# Minibinder design against a Chloroflexota DinB-like protein

The target is a DinB-like domain-containing protein from Chloroflexota, and the sequence used here may cover just one domain of it.

Target sequence: MESNHRRNHLDKLNYIKHTLTSVHLRILSICDGLSHEQLVWRPSPTANNIAFNIWHISRGEESIANLINSTQKHIWISDGWRERFGHNEETDEYKNACDILNLPMPEHSILIGYMEAAFEKTISIVDQLTNDSLEFAIDQAKPEYTSSIYLAHLTTHKNSHHGQIDYIRGLQSPGWSAKSGIGMIT

The starting design is a 63-residue minibinder: RFLSFEEMLELFGDEGFQYFFRDFYEDFLFLLKVFGEDKEEILDEIFYEDFQEYQQFYEEINK

Here is the predicted structure of the unmutated complex.
Amino acid sequence: MESNHRRNHLDKLNYIKHTLTSVHLRILSICDGLSHEQLVWRPSPTANNIAFNIWHISRGEESIANLINSTQKHIWISDGWRERFGHNEETDEYKNACDILNLPMPEHSILIGYMEAAFEKTISIVDQLTNDSLEFAIDQAKPEYTSSIYLAHLTTHKNSHHGQIDYIRGLQSPGWSAKSGIGMIT
Amino acid sequence: RFLSFEEMLELFGDEGFQYFFRDFYEDFLFLLKVFGEDKEEILDEIFYEDFQEYQQFYEEINK
Repeated sequence: MESNHRRNHLDKLNYIKHTLTSVHLRILSICDGLSHEQLVWRPSPTANNIAFNIWHISRGEESIANLINSTQKHIWISDGWRERFGHNEETDEYKNACDILNLPMPEHSILIGYMEAAFEKTISIVDQLTNDSLEFAIDQAKPEYTSSIYLAHLTTHKNSHHGQIDYIRGLQSPGWSAKSGIGMIT
Repeated sequence: RFLSFEEMLELFGDEGFQYFFRDFYEDFLFLLKVFGEDKEEILDEIFYEDFQEYQQFYEEINK
């Protein structure tokens, strides 16, 4: 059994960065070359589409990045991504499923562009962490929710949406299979 | 609570779900190895929460 001693904590930062990079690349791969029609297609009238999944994980990733480093502005606004998506301050406040279903979704290059920018922001913040700062509580009310735990959650959250995108791709193109998993047999 | 690999396959035996489960479960085992057993409870909570999100999506499409 691998121990929890201090050398394992030094390895933790590298493993976190590895898993974040791995899930990011898998999502990029399964989204590569998709047409706008594929991105906005819904398997049912109220189901998430691929564009929603890309937008949702990217916004969630930047939110977690800003929890870990609250001194940075959201690039969603400061770099003009919100405007390029056709979103605004009002759409940022949408809470109900009907409004969210009606959010405009931009072309592939804009969707992927923000996803890449949010990932690069996350990696930049991870590169600034130390073994000590990685384990500080972000919120005193939730002392177990350290930067390390939020980054683990980001990995599993992106994996969940990776699975949704894979499922939608399979519905669109019978016989398609993701090549991101080693050992997958179609 | 965390379901076993066999329990998950039995409940949701379609191809798309099995692919998701493999990647998701393998990443969880990797995180558990790196973080250690003293973090198992909070990692289990995170895993279950994100799995339920996928399950809700799957059920919405297949209702």

The site is mainly helical. It includes the target's stretch from Ser148 to Leu171, a patch around Tyr15 and a loop around Pro43 and Thr46. The binder meets it with its second and third helices.

All structures and changes in binding described here are computed, not measured. Each trial makes one or two replacements in the baseline, the best design so far, and is judged against it.

## Trial 1: F24M

Phe24, in the binder's second helix, lies against the target's Thr156 and Asn159. Replacing it with methionine is predicted to be tolerated, with no clear gain, so the baseline stays. Met24 touches Asn159 and Ser160 instead. A flexible hydrophobic chain seems able to cover this surface about as well as a ring.

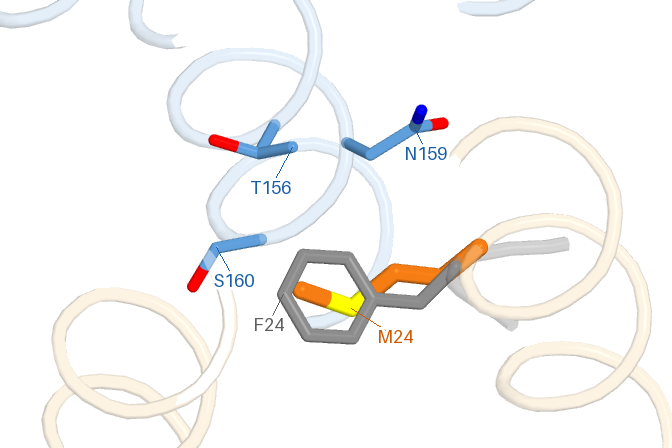
F24M beside target Thr156, Asn159 and Ser160, with the old side chain in gray, the new one in orange and target residues in blue. The close-ups each come from a single predicted structure, whose polar contacts are dashed; the text follows the consensus of the predictions, so the two can differ.

## Trial 2: E45F and Y58V

Both positions are in the binder's third helix, where Glu45 only grazes the target's Tyr145 and Tyr58 rests against its Tyr167. Predicted binding is far weaker with the pair, and neither is kept. The variant has no reliable placement on the target. Valine may be too short to reach Tyr167 and is less suited to a helix, while Phe45 may put a hydrophobic ring in a largely exposed spot. Either could be responsible.

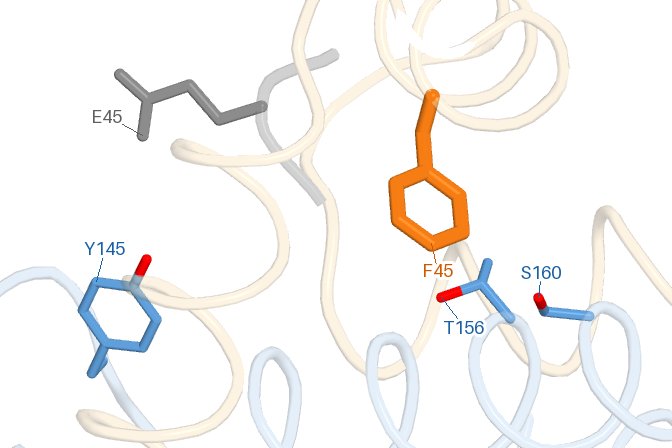
E45F near target Tyr145, Thr156 and Ser160, with the variant overlaid on the earlier design's pose.

## Trial 3: I42M and E53Y

The binder's Ile42 nestles against the target's Glu144, Tyr145 and Ile149. Further along the third helix, Glu53 touches and hydrogen-bonds to the target's His161. Together the replacements are predicted to be severely damaging and are dropped. No trustworthy pose emerges. Tyrosine may be too bulky to reproduce the bond to His161, or methionine may fit less snugly than branched isoleucine.

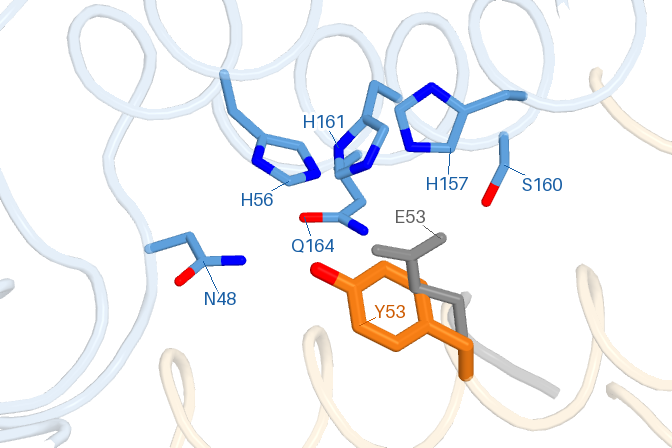
E53Y among target Asn48, His56, His157, Ser160, His161 and Gln164, with the variant overlaid on the earlier design's pose.

## Trial 4: V34M and Y54N

Val34, in the binder's second helix, contacts the target's Lys12 and Tyr15. Tyr54, in the third, covers the target's Gly163 and Gln164. This variant ranks worse, leaving the baseline unchanged.

Met34 keeps the old contacts and adds Leu10. Asn54 hydrogen-bonds to Gln164 and the backbone of Ser160 but leaves Gly163, and the binder's Asp50 loses its backbone hydrogen bond to Ser160. Glycine leaves a flat opening on a helix that a ring can fill, so uncovering it is a plausible cost, although Met34 may contribute.

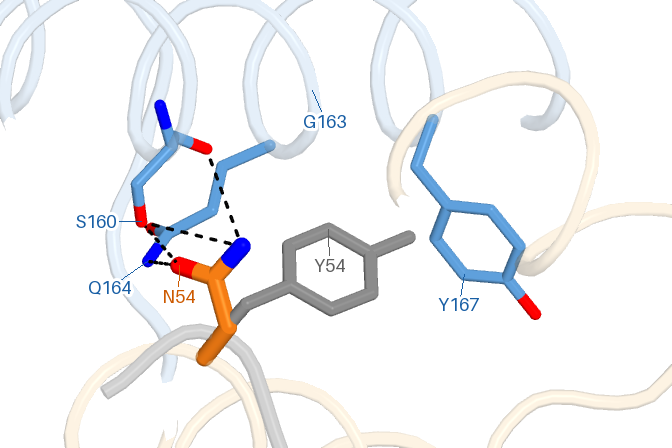
Y54N with target Ser160, Gly163, Gln164 and Tyr167.

## Trial 5: Y54F and I61V

The binder's Tyr54, over the target's Gly163 and Gln164, loses its hydroxyl. Ile61, which meets the target's Pro43 and Tyr167 near the end of the third helix, is shortened by one carbon. The combination is predicted to be advantageous and becomes the baseline.

Both new residues keep the same partners, so the contacts do not explain the gain. Phenylalanine might avoid burying an unpaired hydroxyl, or valine might fit more easily, but neither can be credited alone.

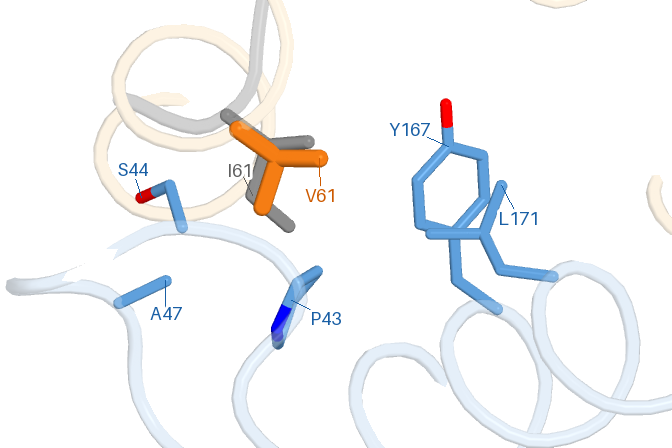
I61V with target Pro43, Ser44, Ala47, Tyr167 and Leu171.

## Trial 6: F24H and V34W

In the new baseline, the binder's Phe24 touches the target's Thr156, Asn159 and Ser160, while Val34 still meets Lys12 and Tyr15. With histidine and tryptophan in these places, predicted binding is weaker, and both are set aside.

His24 gives up its packing for a hydrogen bond to the target's Arg26, and Trp34 touches only Leu10. The binder's Asp27 loses its bond to Asn159, while its Leu43 gains contact with Ile149 and its Glu53 with His56 and His161. These scattered changes suggest that the binder shifts, perhaps because histidine is too polar for its spot or tryptophan too large.

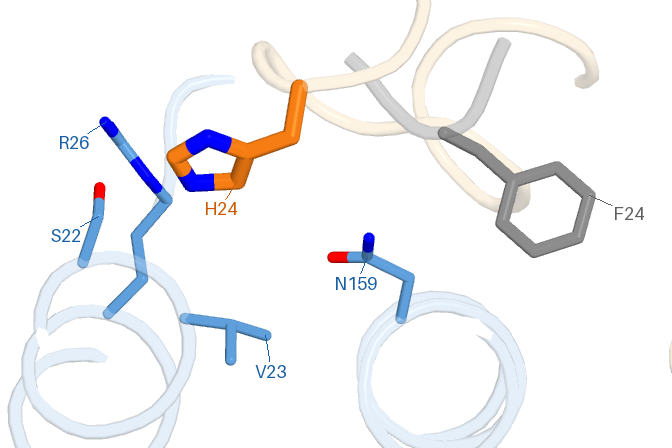
F24H near target Ser22, Val23, Arg26 and Asn159, with the old binder overlaid on the new pose.

## Trial 7: V61F

The binder's Val61 sits against the target's Pro43 and Tyr167. Phenylalanine here is predicted to be very harmful, so valine stays. The complex can no longer be modelled with confidence. Since isoleucine and valine both fit, the likely problem is a ring too large for the space between the target's loop and helix.

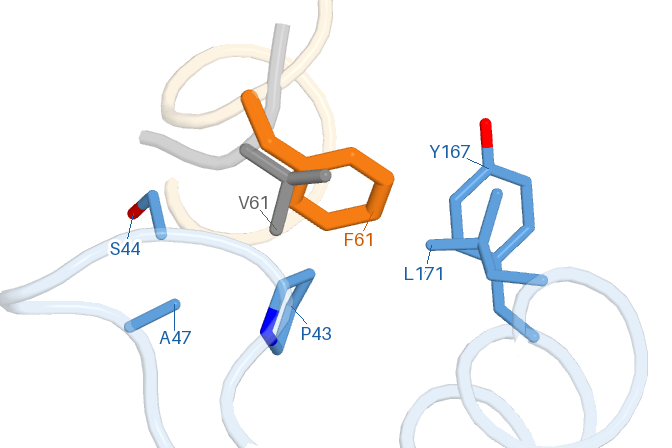
V61F with target Pro43, Ser44, Ala47, Tyr167 and Leu171.

## Trial 8: E49L and E60Y

In the binder's third helix, Glu49 has only marginal contact with the target's His153. Glu60 hydrogen-bonds to the target's Ser44 and Thr46 and lies against Thr46 and Ala47. The double replacement ranks far worse and is discarded. Its position on the target is uncertain. Losing a carboxylate suited to the loop's two hydroxyl-bearing residues is a reasonable explanation, but Leu49 cannot be cleared.

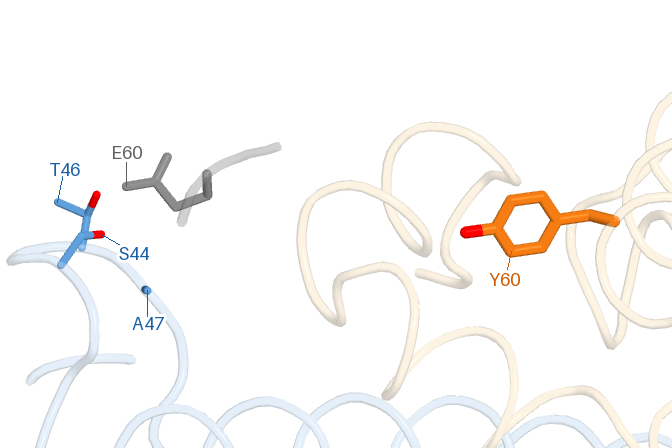
E60Y beside target Ser44, Thr46 and Ala47, with the variant overlaid on the earlier design's pose.

## Trial 9: L31M

Leu31, in the binder's second helix, touches only the target's Ala152. Methionine makes predicted binding stronger and is carried forward.

Met31 keeps Ala152 and extends to Tyr15, Thr155 and Thr156. The binder's Phe35 also gains contact with Tyr15, though Phe24 loses Ser160. The longer, unbranched chain probably fills space between two target helices that leucine cannot reach.

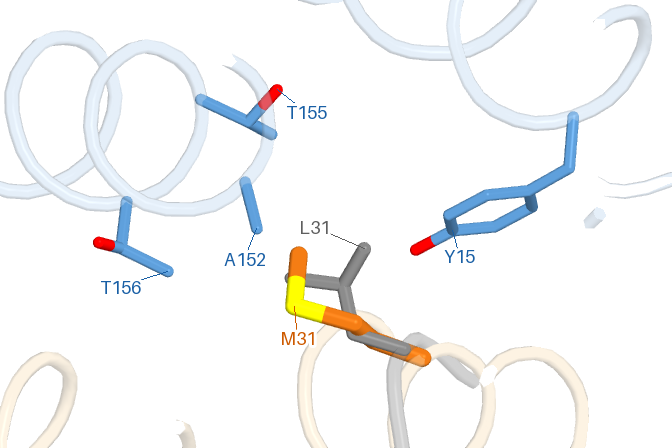
L31M with target Tyr15, Ala152, Thr155 and Thr156.

## Trial 10: G16R

Gly16, in a binder loop, just brushes the target's Ser177. Arginine is predicted to be harmless but brings no clear benefit, and glycine is retained. Arg16 lies against the target's Gly170 and hydrogen-bonds to the backbones of Gly170 and Trp176. At this edge of the interface, the bonds may only repay the cost of displacing water and ordering a long side chain.

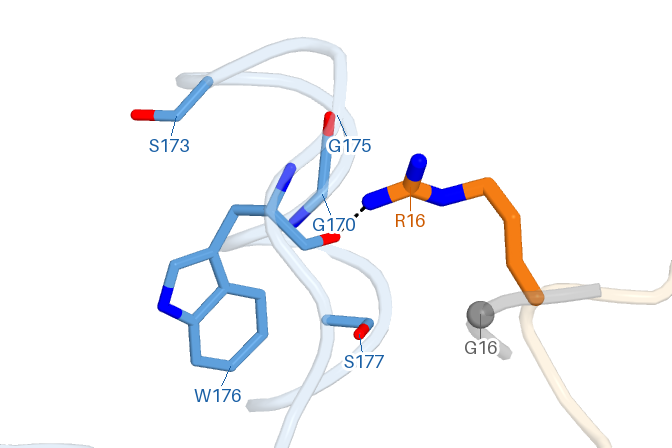
G16R with target Gly170, Ser173, Gly175, Trp176 and Ser177.

## Trial 11: F57K

Phe57, in the binder's third helix, is surrounded by the target's Pro43, Asn48, Gln164, Tyr167 and Ile168. Predicted binding is much weaker with lysine, which is not adopted. No dependable pose is found. Lysine probably cannot fill this pocket as a ring does, and its charge would be costly to bury.

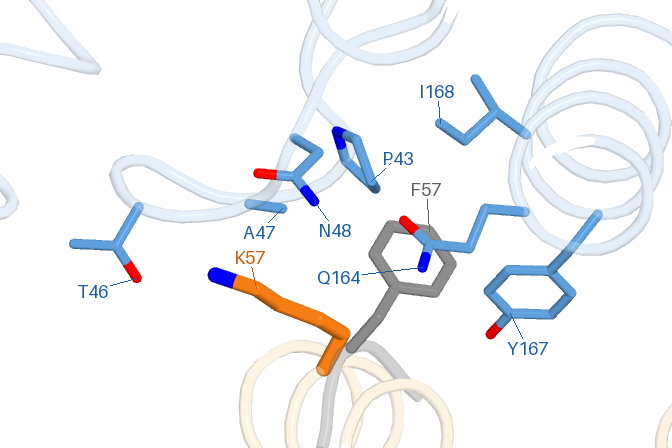
F57K with target Pro43, Thr46, Ala47, Asn48, Gln164, Tyr167 and Ile168.

## Trial 12: D23E

Asp23, in the binder's second helix, forms a salt bridge with the target's Arg26. Lengthening it to glutamate leaves the ranking about level, and the baseline keeps aspartate. Glu23 has no consistent contact with the target, which suggests that this salt bridge contributes little.

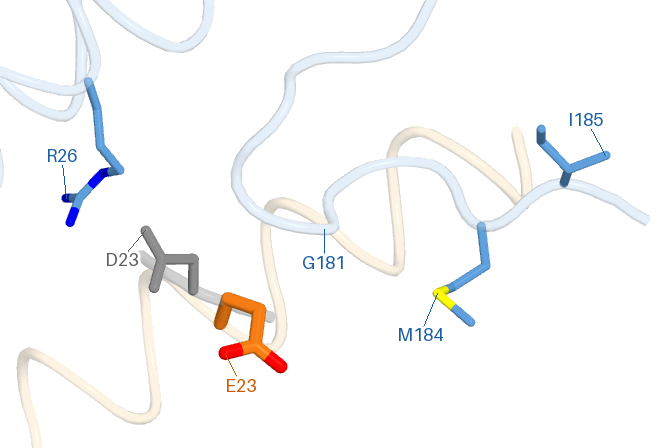
D23E with target Arg26, Gly181, Met184 and Ile185.

## Trial 13: K33E

Lys33, also in the binder's second helix, skims the target's Leu10. Reversing its charge is predicted to be tolerated, without an advantage that would change the baseline. Glu33 makes no lasting target contact. The position probably faces mostly solvent, where either charge is comfortable.

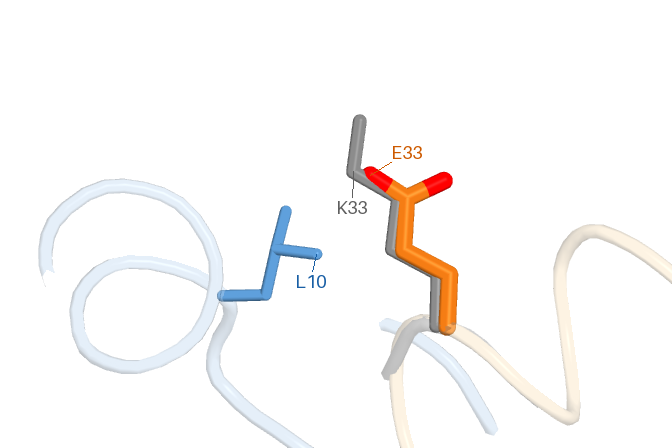
K33E near target Leu10.

## Trial 14: F57E

This replacement puts an acid in place of the binder's Phe57, amid the target's Pro43, Asn48, Gln164, Tyr167 and Ile168. It is predicted to be highly damaging, and phenylalanine remains.

Glu57 hydrogen-bonds to the side chain and backbone of Asn48 and still touches Gln164, but loses Pro43, Tyr167 and Ile168. With both charges faring badly here, the pocket appears to need hydrophobic bulk, for which these bonds are a poor substitute.

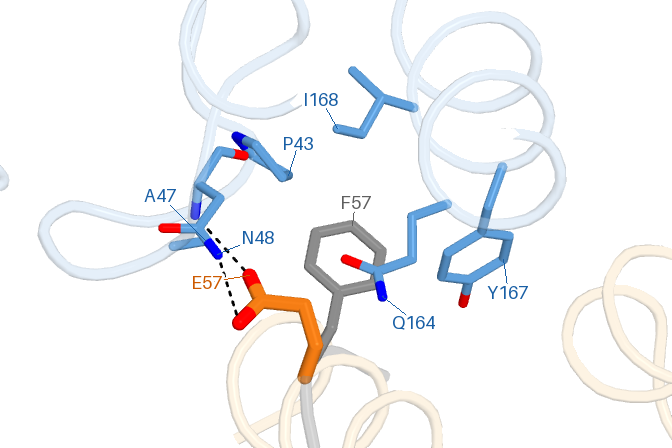
F57E with target Pro43, Ala47, Asn48, Gln164, Tyr167 and Ile168.

## Trial 15: D27N

Asp27, in the binder's second helix, makes a salt bridge with the target's Arg26 and a hydrogen bond to its Asn159. The neutral amide is predicted to be helpful and joins the baseline.

Asn27 loses both interactions and instead touches the target's Ile185, while the binder's Phe24 regains Ser160. A neutral group may be easier to bury beside a hydrophobic residue, though the contacts alone do not establish why the exchange pays.

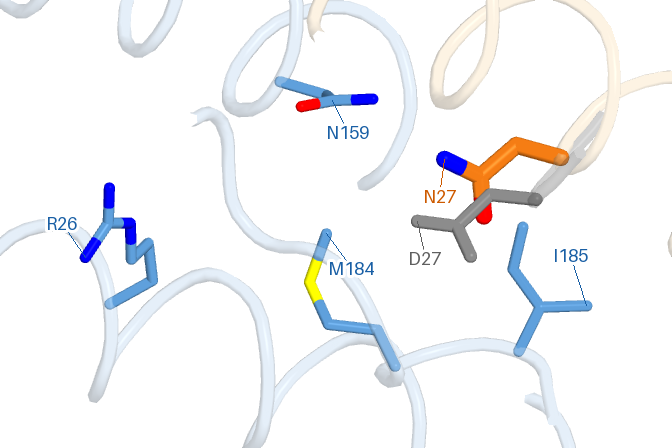
D27N with target Arg26, Asn159, Met184 and Ile185.

## Trial 16: F20L and F30V

Two rings in the binder's second helix give way to smaller side chains: Phe20, against the target's Gly163, and Phe30, against its Tyr15. The result ranks worse, so both rings stay. Leu20 leaves Gly163 for Asp166 and Ile182, while Val30 still touches Tyr15. Uncovering the glycine or presenting less surface to the tyrosine could each account for the decline.

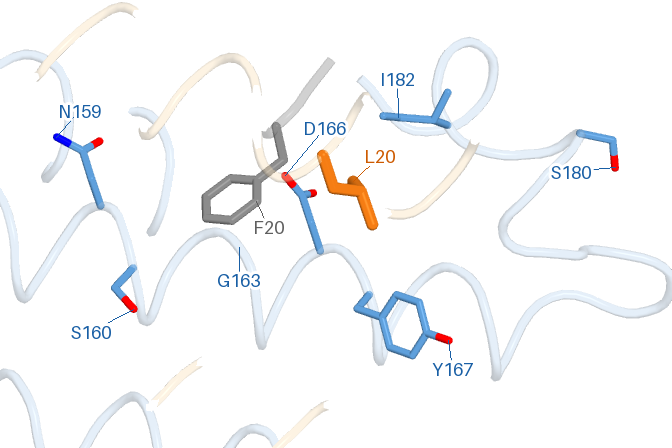
F20L with target Asn159, Ser160, Gly163, Asp166, Tyr167, Ser180 and Ile182.

## Trial 17: F54N and E60Q

The binder's Phe54 covers the target's Gly163 and Gln164, and its Glu60 hydrogen-bonds to Ser44 and Thr46 in the target's loop. Turning both into amides makes predicted binding far weaker, and the baseline stands.

Asn54 bonds to Ser160 and Gln164 but leaves Gly163. Gln60 touches Ala47 and bonds to Ser44 through its own backbone, losing Thr46. The binder's Asp50 loses its backbone bond to Ser160, and its Asn62 no longer bonds to Tyr167. The changes around position 54 echo trial 4, suggesting that asparagine unsettles this helix's fit, though neither trial isolates it.

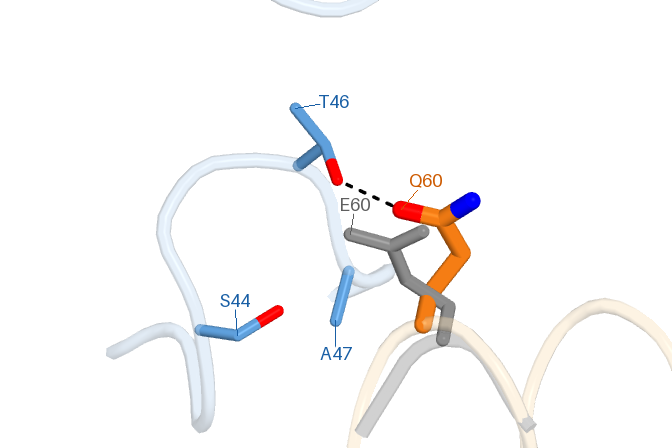
E60Q beside target Ser44, Thr46 and Ala47.

## The resulting design

The best design carries D27N, L31M, Y54F and I61V. It ranks far better than the start, and its interface is predicted with confidence.

Final sequence: RFLSFEEMLELFGDEGFQYFFRDFYENFLFMLKVFGEDKEEILDEIFYEDFQEFQQFYEEVNK

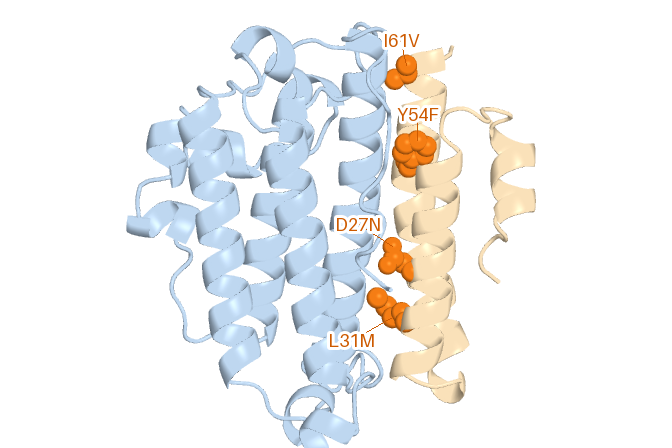
The whole final complex, with the target in pale blue, the binder in pale orange and side chains that differ from the start as orange spheres.

## What this target wants from a binder

On the binder's third helix, the predictions favor a large hydrophobic ring at 57, in the pocket lined by the target's Asn48, Gln164, Tyr167 and Ile168, and a small branched side chain at 61, against Pro43 and Tyr167. Charge at 57 and a ring at 61 are the clearest things to avoid. Evidence from paired replacements also supports phenylalanine at 54 over Gly163, and keeping Ile42, Glu53, Tyr58 and Glu60. The binder's Phe35, Ile46 and Asp50 make extensive contacts but are untested.

On the second helix, the predictions favor methionine at 31, reaching the target's Tyr15 and Ala152, and neutral asparagine at 27, beside Ile185. Position 24 accepts phenylalanine or methionine. Less certainly, positions 20 and 30 suit rings and 34 suits a compact valine. The replacements tried at 16, 23 and 33 make little difference.

Overall, the predictions favor well-fitted hydrophobic packing, supported by polar contacts to the target's histidines and its Ser44 and Thr46. Salt bridges to Arg26 appear dispensable, and variants that trade a ring's packing for new hydrogen bonds consistently rank worse.